Designing an antibody Fv against a VRR-NUC domain-containing protein

The target was a VRR-NUC domain-containing protein from an unclassified Rathayibacter.

Target sequence: MAAIQQVPNLTVAEYNLLRAKQTTEAGLQREVIARAELRRWMSYHTHDSRRSNPGYPDLHLVHPGAGLSLFLELKTHTGRVRPEQRTWIDALRATGHRAYLVRPLDLFEGTVDHLLDPRNAATWPGETA

Starting Fv (heavy chain H: and light chain L:, each numbered sequentially; target residues carry no prefix): VH: QVQLQQSGAELVKPGASVKLSCKASGYTITGNPMHWVKQRPGQGLEWIGEILSSFGFINYNQIFEGKATLTVDKSSTTAYLQLSSLTSEDSAVYYCARLINGYYAMDYWGQGTSVTVSS VL: DIVMTQSPSSLTVTAGEKVTMTCKSSQSLLSSYSGKNELTWYQQIPGQPPKLLIYWASTRESGVPDRFTGSGSGTDFTLTISSVQAEDLAVYYCQNNLYVPFTFGVGTKLELK

The two are predicted to dock like this:
């Protein structure tokens, strides 16, 4: 049988990884905000981090109807977490706030939607970076 | 709540093209892949492809390359499937469907659009 | 591409009977990434779109009656309806959702009487 060059079948996880590697932080932010607003979250995001305390999370979401608040640090797939960002996330968690690191795979694999559904507040995932 | 509303039935001639629509509501169409599935009587279901428009990702089943074109109009939250060079083999019901949250299963389906190609 | 083989092609049973149908894949559907069998079952009532019944081989979608049970792993999967009801008249499809392109079995048609 003459061999035609075969392209291996990729898994859905492998496709999502390829998508994640090509996703910009700005694109991730726009999608997270759009999903939050559809679910009636109010959002605040830093327009210029140079005017903010170093490491403060990029995004603060407030759900008045459910009485919930989330702090999200957004990163590209390979983006490094700076020490000041880790310090802020840890401090927010230690003081009883919910703070998470979010990467593009969290969007494609459903973690973001889980976090944004206020009915899931008791089952929000832990996260370490 | 998630809804996918598809356009009405199409009766078309061989060699023509047709563009089917799927209007999405209740979620962000641009950040979730929209899938398209073909169903012919007796042939079961065939996956046509997916489009994740926020990031410019389109993936076709190779048997539909050159036949199908997937697009999304973000302003109207509508996905489109265009079928070109129609033949009787293209007579089918076409579904749009959303892939859910890490399950990789299609949890919401449009009602389907029937395409009939007749001479 | 992954070939999905369903059997039997059709079943004729009386209400209240237990039915079992099978689905075999040409490659393992156990994901090394998720640890789950990425095998999905759909129900399609005539004139309706497919409806998600079971994902991850054995997890029922919300609202699916307990009489539907999915089982199996790797390449061999089973859908069981413990006591068939009149509303279960449909075609049942299994789907590979591990590998792209997604592929479906040709279906098992369930008929009463």
């Amino acid at each position: 049988m003459a061999a035609i060059q075969q392209v291996p079948n990729l898994t859905v996880a492998e496709y999502n990884l390829l998508r994640a590697k090509q996703t910009t932080e700005a694109g991730l932010q726009r999608e997270v905000i759009a999903r939050a607003e559809l679910r009636r979250w109010m959002s605040y995001h830093t327009h210029d981090s140079r005017r903010s305390n170093p490491g403060y999370p990029d995004l603060h979401l407030v759900h008045p109807g459910a009485g919930l608040s989330l702090f999200l640090e957004l990163k590209t797939h390979t983006g490094r977490v700076r020490p000041e960002q880790r310090t802020w996330i840890d401090a927010l968690r230690a003081t009883g706030h919910r703070a998470y690191l979010v990467r593009p795979l969290d969007l494609f694999e459903g973690t973001v939607d889980h976090l944004l559904d206020p009915r899931n507040a008791a089952t929000w995932p832990g996260e370490t970076a | 709540q998630v809804q996918l509303q598809q356009s009405g039935a199409e009766l078309v001639k061989p060699g023509a093209s047709v563009k089917l629509s799927c209007k999405a509501s209740g979620y962000t169409i641009t950040g979730n892949p929209m899938h398209w599935v073909k169903q012919r009587p007796g042939q079961g279901l065939e996956w046509i492809g997916e489009i994740l428009s926020s990031f410019g990702f389109i993936n076709y089943n190779q048997i539909f390359e050159g036949k199908a074109t997937l697009t999304v109009d973000k302003s109207s939250t509508t996905a489109y499937l265009q079928l070109s060079s129609l033949t009787s083999e293209d007579s089918a019901v076409y579904y749009c469907a959303r892939l859910i949250n890490g399950y990789y299963a299609m949890d919401y389906w449009g009602q389907g659009t029937s395409v009939t190609v007749s001479s | 591409d992954i070939v999905m083989t369903q059997s039997p092609s059709s079943l004729t049973v009386t209400a209240g009977e237990k039915v079992t149908m099978t689905c075999k894949s040409s490659q393992s559907l156990l994901s090394s990434y998720s640890g789950k069998n990425e095998l999905t079952w759909y129900q399609q009532i005539p004139g309706q779109p497919p409806k998600l019944l079971i994902y991850w081989a054995s997890t029922r979608e919300s609202g699916v009656p307990d009489r539907f049970t999915g089982s199996g792993s790797g390449t061999d999967f089973t859908l069981t309806i413990s006591s068939v009801q009149a509303e279960d008249l449909a075609v049942y499809y299994c789907q590979n959702n591990l590998y792209v392109p997604f592929t479906f079995g040709v279906g098992t048609k369930l008929e009463l009487k």

All structures and binding outcomes here were predicted by computation, and none was measured experimentally.

Trial 1. Four substitutions were made in the starting design, the first incumbent: H:glycine 31 to alanine, H:asparagine 32 to threonine, H:phenylalanine 55 to tyrosine and L:tyrosine 99 to glycine. In CDR-H1, the H:Gly31 backbone had hydrogen-bonded to Glu31 and Arg35, and H:Asn32 to Arg35. In CDR-H2, H:Phe55 had rested on Thr23, Gly27, Glu31, Leu107 and Phe108, while L:Tyr99 in CDR-L3 lay against Asn9 and Thr11. Predicted affinity fell sharply. No reliable binding arrangement emerged, perhaps because three contact loops were disturbed at once.

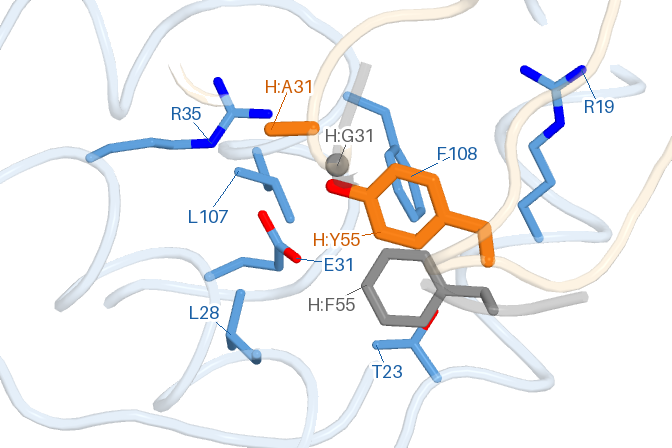
H:Phe55 to Tyr and H:Gly31 to Ala, overlaid on the earlier pose near Glu31, Arg35 and Phe108, with old side chains gray, new ones orange and target residues blue. Only one of the repeated predictions is pictured each time, with dashes for its possible hydrogen bonds; the description keeps to bonds found in a majority of the models.

Trial 2. This trial changed H:tyrosine 27 to histidine, H:phenylalanine 55 to leucine and L:valine 100 to isoleucine. H:Tyr27 had grazed Leu38, H:Phe55 had covered the patch around Phe108, and the L:Val100 backbone had bonded to Asn9 and Leu10. The variant was a better predicted binder and became the incumbent. In a shifted pose, H:His27 packed against Leu38, H:Leu55 retained Gly27, Glu31 and Phe108, and L:Ile100 kept the Leu10 bond while reaching Val12 and Tyr15. H:Tyr104 gained a hydrogen bond to Arg19. The added nonpolar packing may have outweighed contacts lost by H:Thr28 and H:Thr30.

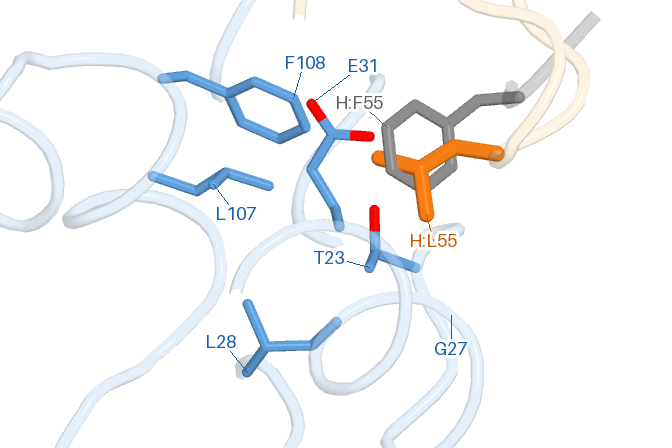
H:Phe55 to Leu beside Gly27, Glu31, Leu107 and Phe108.

Trial 3. The substitutions were H:glycine 31 to tyrosine and H:leucine 55 to phenylalanine. The glycine backbone had bonded to Arg35, and the leucine had touched Gly27, Glu31 and Phe108. Predicted affinity decreased greatly, and the complex could not be modelled with confidence. Since the starting design had accommodated H:Phe55, crowding by the new tyrosine was the likelier cause.

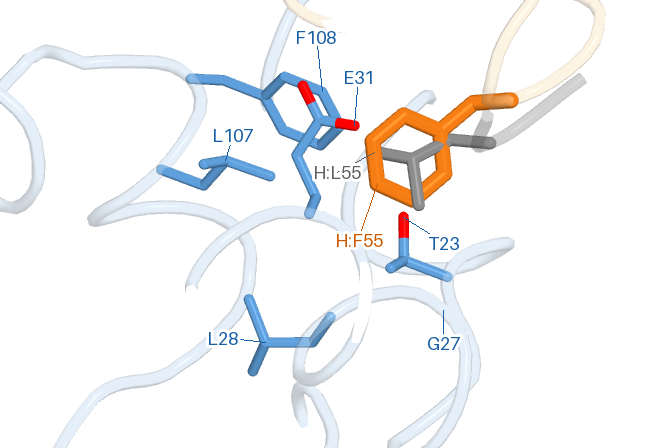
H:Leu55 to Phe near Thr23, Glu31 and Phe108.

Trial 4. Next came H:glycine 102 to arginine and L:phenylalanine 102 to valine. The glycine, in CDR-H3, had skimmed Phe108, Glu109, Gly110 and Asp113, and the phenylalanine had packed against Val12. Predicted affinity was essentially unchanged, so the incumbent stayed. H:Arg102 formed a salt bridge with Glu109, but L:Val102 lost hold of Val12 and the H:Tyr104 bond to Arg19 disappeared. Gains and losses may have cancelled.

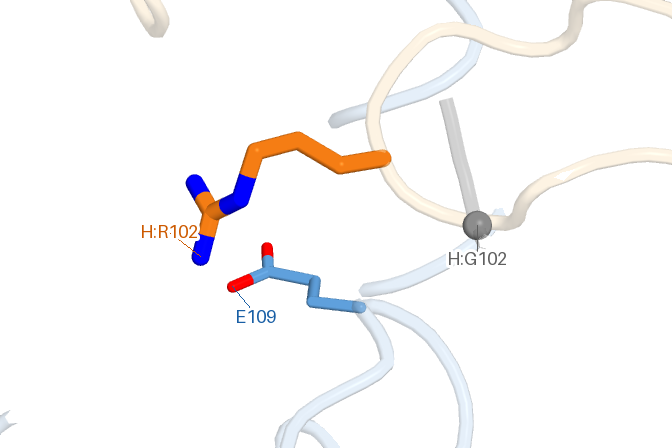
H:Gly102 to Arg beside Glu109, with the old binder overlaid on the new pose.

Trial 5. This variant combined H:glycine 31 to aspartate, H:glutamate 50 to valine and L:asparagine 97 to tyrosine. H:Gly31 had bonded to Arg35, H:Glu50 had lain at the edge of Tyr15 and Arg19, and L:Asn97 had brushed Val12. It was a much poorer predicted binder, without a dependable pose. Charge offered a possible explanation: an acid had been added near the target's Glu31 and another removed near Arg19.

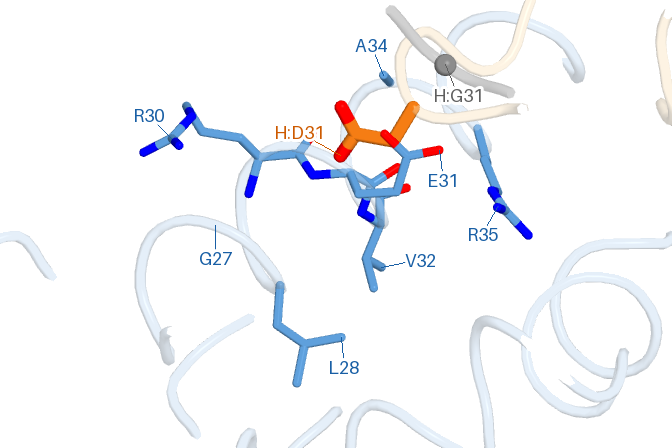
H:Gly31 to Asp, overlaid on the earlier pose near Arg30, Glu31 and Arg35.

Trial 6. Here the substitutions were H:glycine 31 to leucine, L:tyrosine 99 to phenylalanine and L:isoleucine 100 to leucine. The old residues had contacted, respectively, Arg35; Asn9 and Thr11; and Leu10, Val12 and Tyr15. Predicted affinity held about level, and the incumbent remained. All those contacts survived, suggesting that the L:Tyr99 hydroxyl was dispensable. H:Leu31 added packing against Ala34, Arg35 and Leu38, and L:Leu100 a backbone bond to Gln6, while H:Tyr104 lost its Arg19 bond. Position H:31 could therefore hold a side chain in this setting, though the extra contacts brought no net benefit.

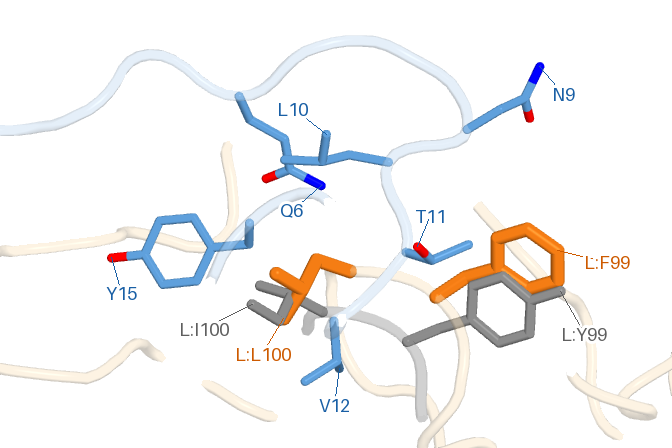
L:Ile100 to Leu and L:Tyr99 to Phe beside Asn9, Thr11, Val12 and Tyr15.

Trial 7. The changes were H:threonine 28 to aspartate, H:leucine 55 to isoleucine, H:phenylalanine 57 to tyrosine and L:tyrosine 33 to phenylalanine. H:Thr28 had grazed Leu38, H:Leu55 had met Gly27, Glu31 and Phe108, and H:Phe57 had lain on Arg19 and Gln22. L:Tyr33, in CDR-L1, had touched Ala13 and hydrogen-bonded to Glu109. Predicted affinity fell steeply, leaving no trustworthy pose. Even three conservative substitutions might have mattered, since they altered branching or a hydroxyl at contact sites, but none was isolated.

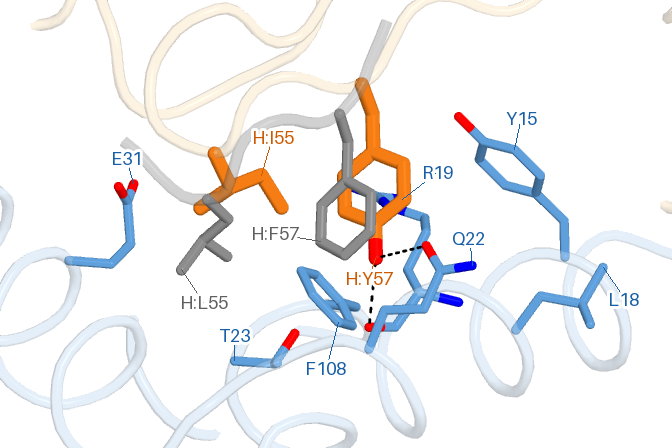
H:Phe57 to Tyr and H:Leu55 to Ile near Arg19, Gln22, Glu31 and Phe108.

Trial 8. This trial took H:serine 54 to arginine, H:phenylalanine 57 to histidine, H:tyrosine 104 to asparagine and L:proline 101 to isoleucine. H:Ser54 had hydrogen-bonded to Arg30 and Glu31, and H:Phe57 had covered Arg19 and Gln22. H:Tyr104 had packed against Val12 and bonded to Asn16 and Arg19, while L:Pro101 had brushed Asn9. The result was a far poorer predicted binder whose placement was uncertain. Replacing two large contact rings with smaller polar groups probably contributed.

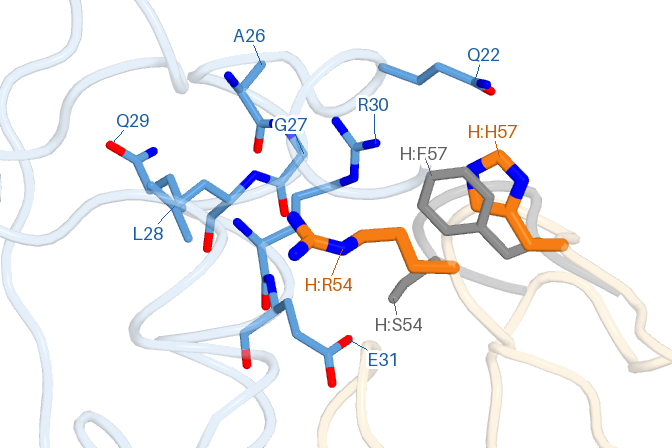
H:Phe57 to His and H:Ser54 to Arg, overlaid on the earlier pose near Gln22, Arg30 and Glu31.

Trial 9. Two reversions, H:histidine 27 to tyrosine and H:leucine 55 to phenylalanine, accompanied H:leucine 99 to alanine and L:tyrosine 33 to lysine. H:His27 had touched Leu38, H:Leu55 the Phe108 patch, and L:Tyr33 both Ala13 and Glu109; H:Leu99 had no lasting target contact. Predicted affinity decreased. H:Phe55 regained Thr23 and Leu107, and L:Lys33 formed a salt bridge with Glu109, but packing against Leu38 loosened and L:Ile100 left Val12. Those nonpolar losses may have outweighed the gains.

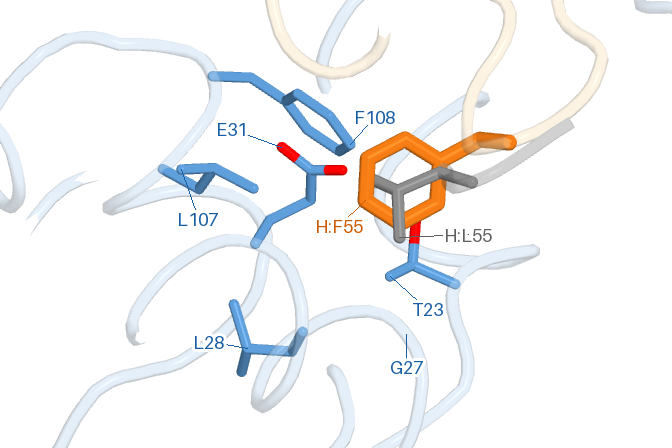
H:Leu55 to Phe among Thr23, Gly27, Leu107 and Phe108.

Trial 10. The pair tested was H:glycine 31 to leucine and H:phenylalanine 57 to alanine, at residues that had contacted Arg35 and the Arg19–Gln22 surface, respectively. Predicted affinity fell a long way, and no convincing complex was obtained. Because H:Leu31 had been tolerated in trial 6, albeit with different partners, suspicion fell on the loss of the H:Phe57 ring, whose flat face suited the long side chains of arginine and glutamine.

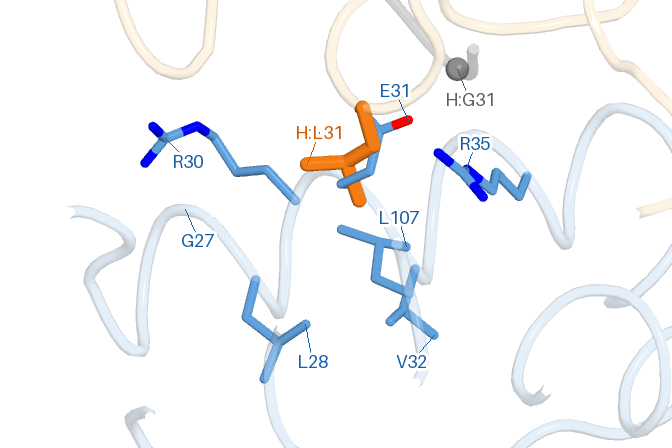
H:Gly31 to Leu, overlaid on the earlier pose near Glu31 and Arg35.

Trial 11. The substitutions were H:isoleucine 100 to arginine and L:leucine 98 to asparagine. H:Ile100 had only skirted Arg39 and Asp113, whereas L:Leu98 had packed against Thr11 and made a backbone-to-backbone hydrogen bond with Val12. The variant was a comparable predicted binder and was not carried forward. H:Arg100 found no stable partner, and L:Asn98 gave up Thr11 but kept the Val12 bond, suggesting that the backbone contact mattered more. Elsewhere, H:Glu50 gained a bond to Tyr15 and H:Tyr104 lost its bond to Arg19.

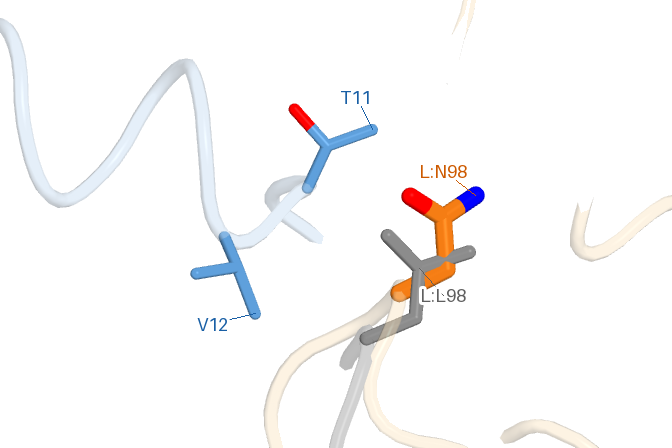
L:Leu98 to Asn beside Thr11 and Val12.

Trial 12. This variant carried H:histidine 27 to valine, H:tyrosine 104 to tryptophan and L:leucine 98 to valine. The histidine had touched Leu38; the tyrosine, Val12, Asn16 and Arg19; and the leucine, Thr11 and Val12. It was a poorer predicted binder. H:Val27 still met Leu38, and L:Val98 kept only its backbone bond. H:Trp104 packed against Val12, Tyr15 and Arg19 without the tyrosine's hydrogen bonds, and L:Ile100 lost Val12. The larger ring may have disturbed that shared surface.

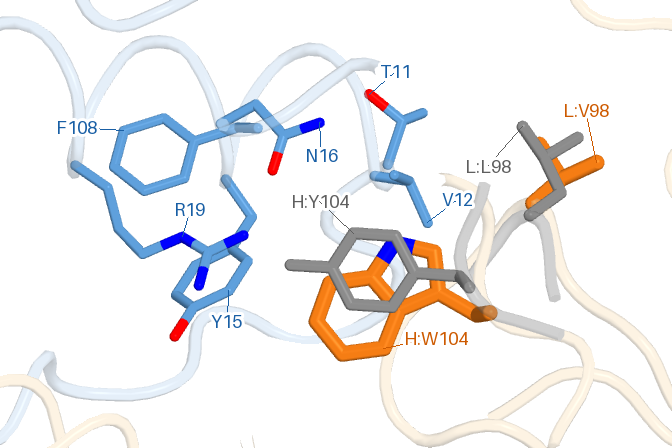
H:Tyr104 to Trp and L:Leu98 to Val near Thr11, Val12, Asn16 and Arg19.

Trial 13. The changes were H:threonine 28 to isoleucine and H:leucine 52 to phenylalanine. Both old residues had made only glancing contacts, the first with Leu38 and the second with Arg19, Glu31 and Phe108. Predicted affinity rose, and the variant became the incumbent. H:Ile28 packed against Arg39 and bonded to it through its backbone, while H:Phe52 settled on Glu31 and Phe108. H:Thr30 reached Leu38, and the backbone bond to Arg35 passed from H:Gly31 to H:Asn32. Larger nonpolar side chains probably filled loose spaces, enough to offset H:Arg98 approaching the like-charged Arg35 and the loss of H:Tyr104's Arg19 bond.

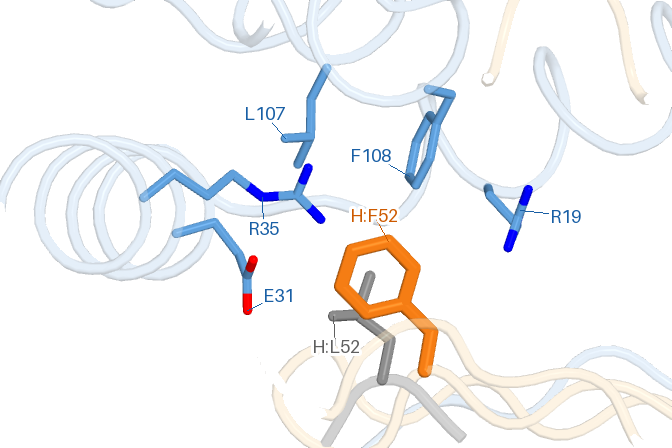
H:Leu52 to Phe near Glu31, Leu107 and Phe108.

Trial 14. This trial combined H:isoleucine 29 to leucine, H:serine 53 to alanine, L:glutamate 38 to glutamine and L:proline 101 to valine. H:Ile29 had brushed Leu38 and L:Pro101 had brushed Gln6; the other two had no persistent target contact. Predicted affinity increased, and all four were carried into the new incumbent. Of the new residues, only H:Leu29 engaged the target, packing against Leu38. H:Tyr104 took over Glu109 from L:Tyr33, H:Ser54 regained a backbone bond to Arg30, and H:Ile28 lost its Arg39 bond. Closer packing and subtle loop adjustments were both plausible causes.

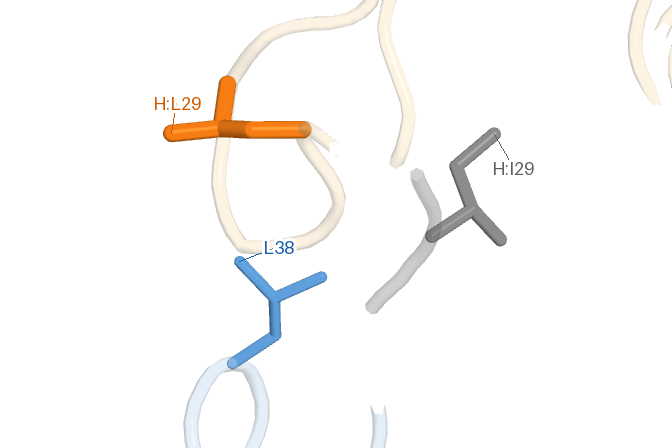
H:Ile29 to Leu beside Leu38, with the old binder overlaid on the new pose.

Trial 15. Next were H:phenylalanine 57 to leucine and L:leucine 98 to tyrosine. H:Phe57 had spanned Arg19, Gln22 and Phe108, and L:Leu98 had held Thr11 and Val12. Predicted affinity decreased substantially. L:Tyr98 preserved both contacts, but H:Leu57 reached only Arg19. The pose moved, breaking the H:Glu50 salt bridge with Arg19 and the CDR-H1 contacts from H:Leu29 and H:Asn32. Leucine seemed unable to replace the broad ring, although the tyrosine could also have driven the movement.

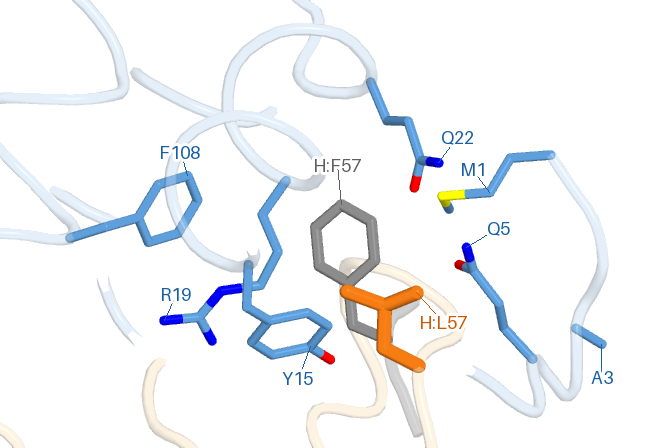
H:Phe57 to Leu near Arg19, Gln22 and Phe108.

Trial 16. The substitutions were H:leucine 29 to isoleucine, H:phenylalanine 52 to aspartate and L:leucine 98 to asparagine. H:Leu29 had rested on Leu38, H:Phe52 on Glu31, Leu107 and Phe108, and L:Leu98 on Thr11 beside its Val12 bond. The variant was a much poorer predicted binder. H:Ile29 lost Leu38, L:Asn98 kept just the backbone bond, and H:Asp52 sat close to the like-charged Glu31. The H:Glu50 salt bridge also broke. Since the isoleucine and asparagine had each been tolerated earlier, an acid in place of the packed ring was probably the main fault.

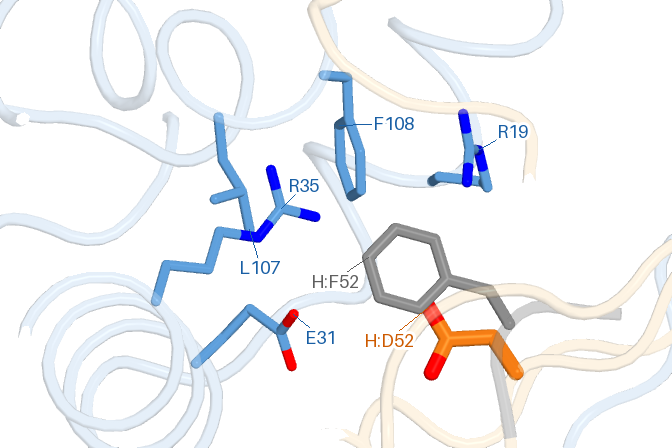
H:Phe52 to Asp near Glu31, Leu107 and Phe108.

Trial 17. This trial paired H:serine 54 to arginine with L:leucine 98 to isoleucine. The serine had hydrogen-bonded to Arg30 and Glu31, and the leucine had contacted Thr11 and Val12. Predicted affinity fell heavily. Yet L:Ile98 kept both contacts, and H:Arg54 bonded to the Arg30 backbone and formed a salt bridge with Glu31, so local contacts did not explain the result. The long arginine may have unsettled its neighbours, as H:Asn32 lost its Arg35 bond, H:Phe52 lost Leu107 and H:Leu55 lost Thr23.

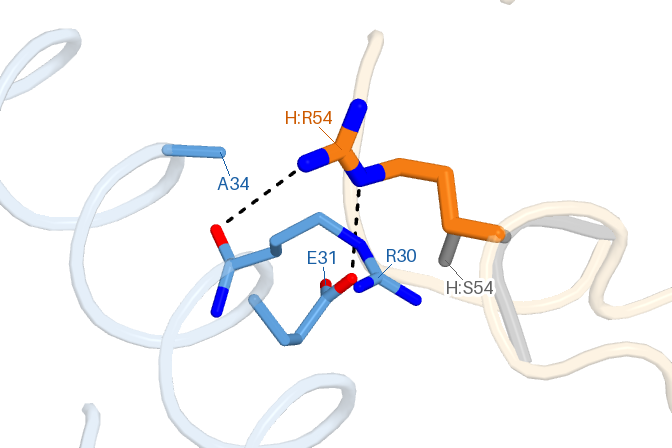
H:Ser54 to Arg beside Arg30, Glu31 and Ala34.

The best design overall came from trial 14 and accumulated the substitutions of trials 2, 13 and 14. It was a far better predicted binder than the starting Fv, with a confidently modelled interface.

Final sequence: VH: QVQLQQSGAELVKPGASVKLSCKASGHILTGNPMHWVKQRPGQGLEWIGEIFASLGFINYNQIFEGKATLTVDKSSTTAYLQLSSLTSEDSAVYYCARLINGYYAMDYWGQGTSVTVSS VL: DIVMTQSPSSLTVTAGEKVTMTCKSSQSLLSSYSGKNQLTWYQQIPGQPPKLLIYWASTRESGVPDRFTGSGSGTDFTLTISSVQAEDLAVYYCQNNLYIVFTFGVGTKLELK

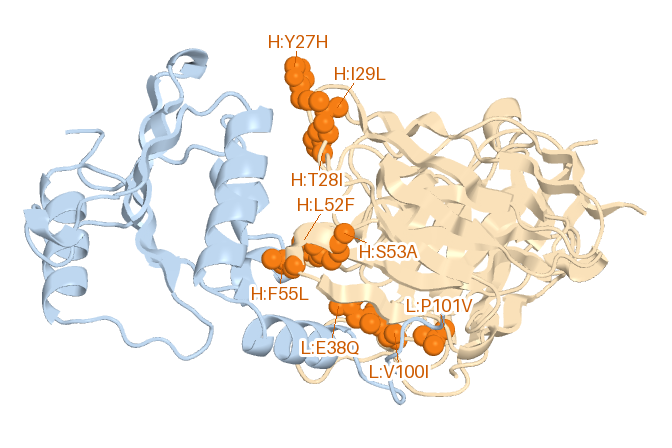
The final complex, with the target pale blue, the binder pale orange and side chains differing from the start as orange spheres.

Because substitutions always came in groups, the preferences at single positions remained inferences. The predictions favored a nonpolar CDR-H2 cluster: phenylalanine at H:52 and leucine at H:55 against Glu31 and Phe108, and phenylalanine at H:57 across Arg19, Gln22 and Phe108. Around it, they favored a small hydrogen-bonding serine at H:54, glutamate at H:50 opposite Arg19, leucine at H:29 against Leu38, and the H:Asn32 backbone bond to Arg35. Tyrosine at H:104 served both Val12 and Glu109. In CDR-L3, the favored arrangement kept backbone bonds from L:98 and L:100 to Val12 and Leu10, an aromatic ring at L:99, and an aliphatic side chain at L:100 against Val12 and Tyr15.

The predictions argued against acids near the target's Glu31, arginine at H:54 and any of the replacements tried for H:Phe57, and glycine remained the safest choice at H:31. No variant that introduced a basic residue to form a salt bridge with Glu31 or Glu109 raised predicted affinity. What the predictions favored most consistently was closer nonpolar packing at loosely touching positions.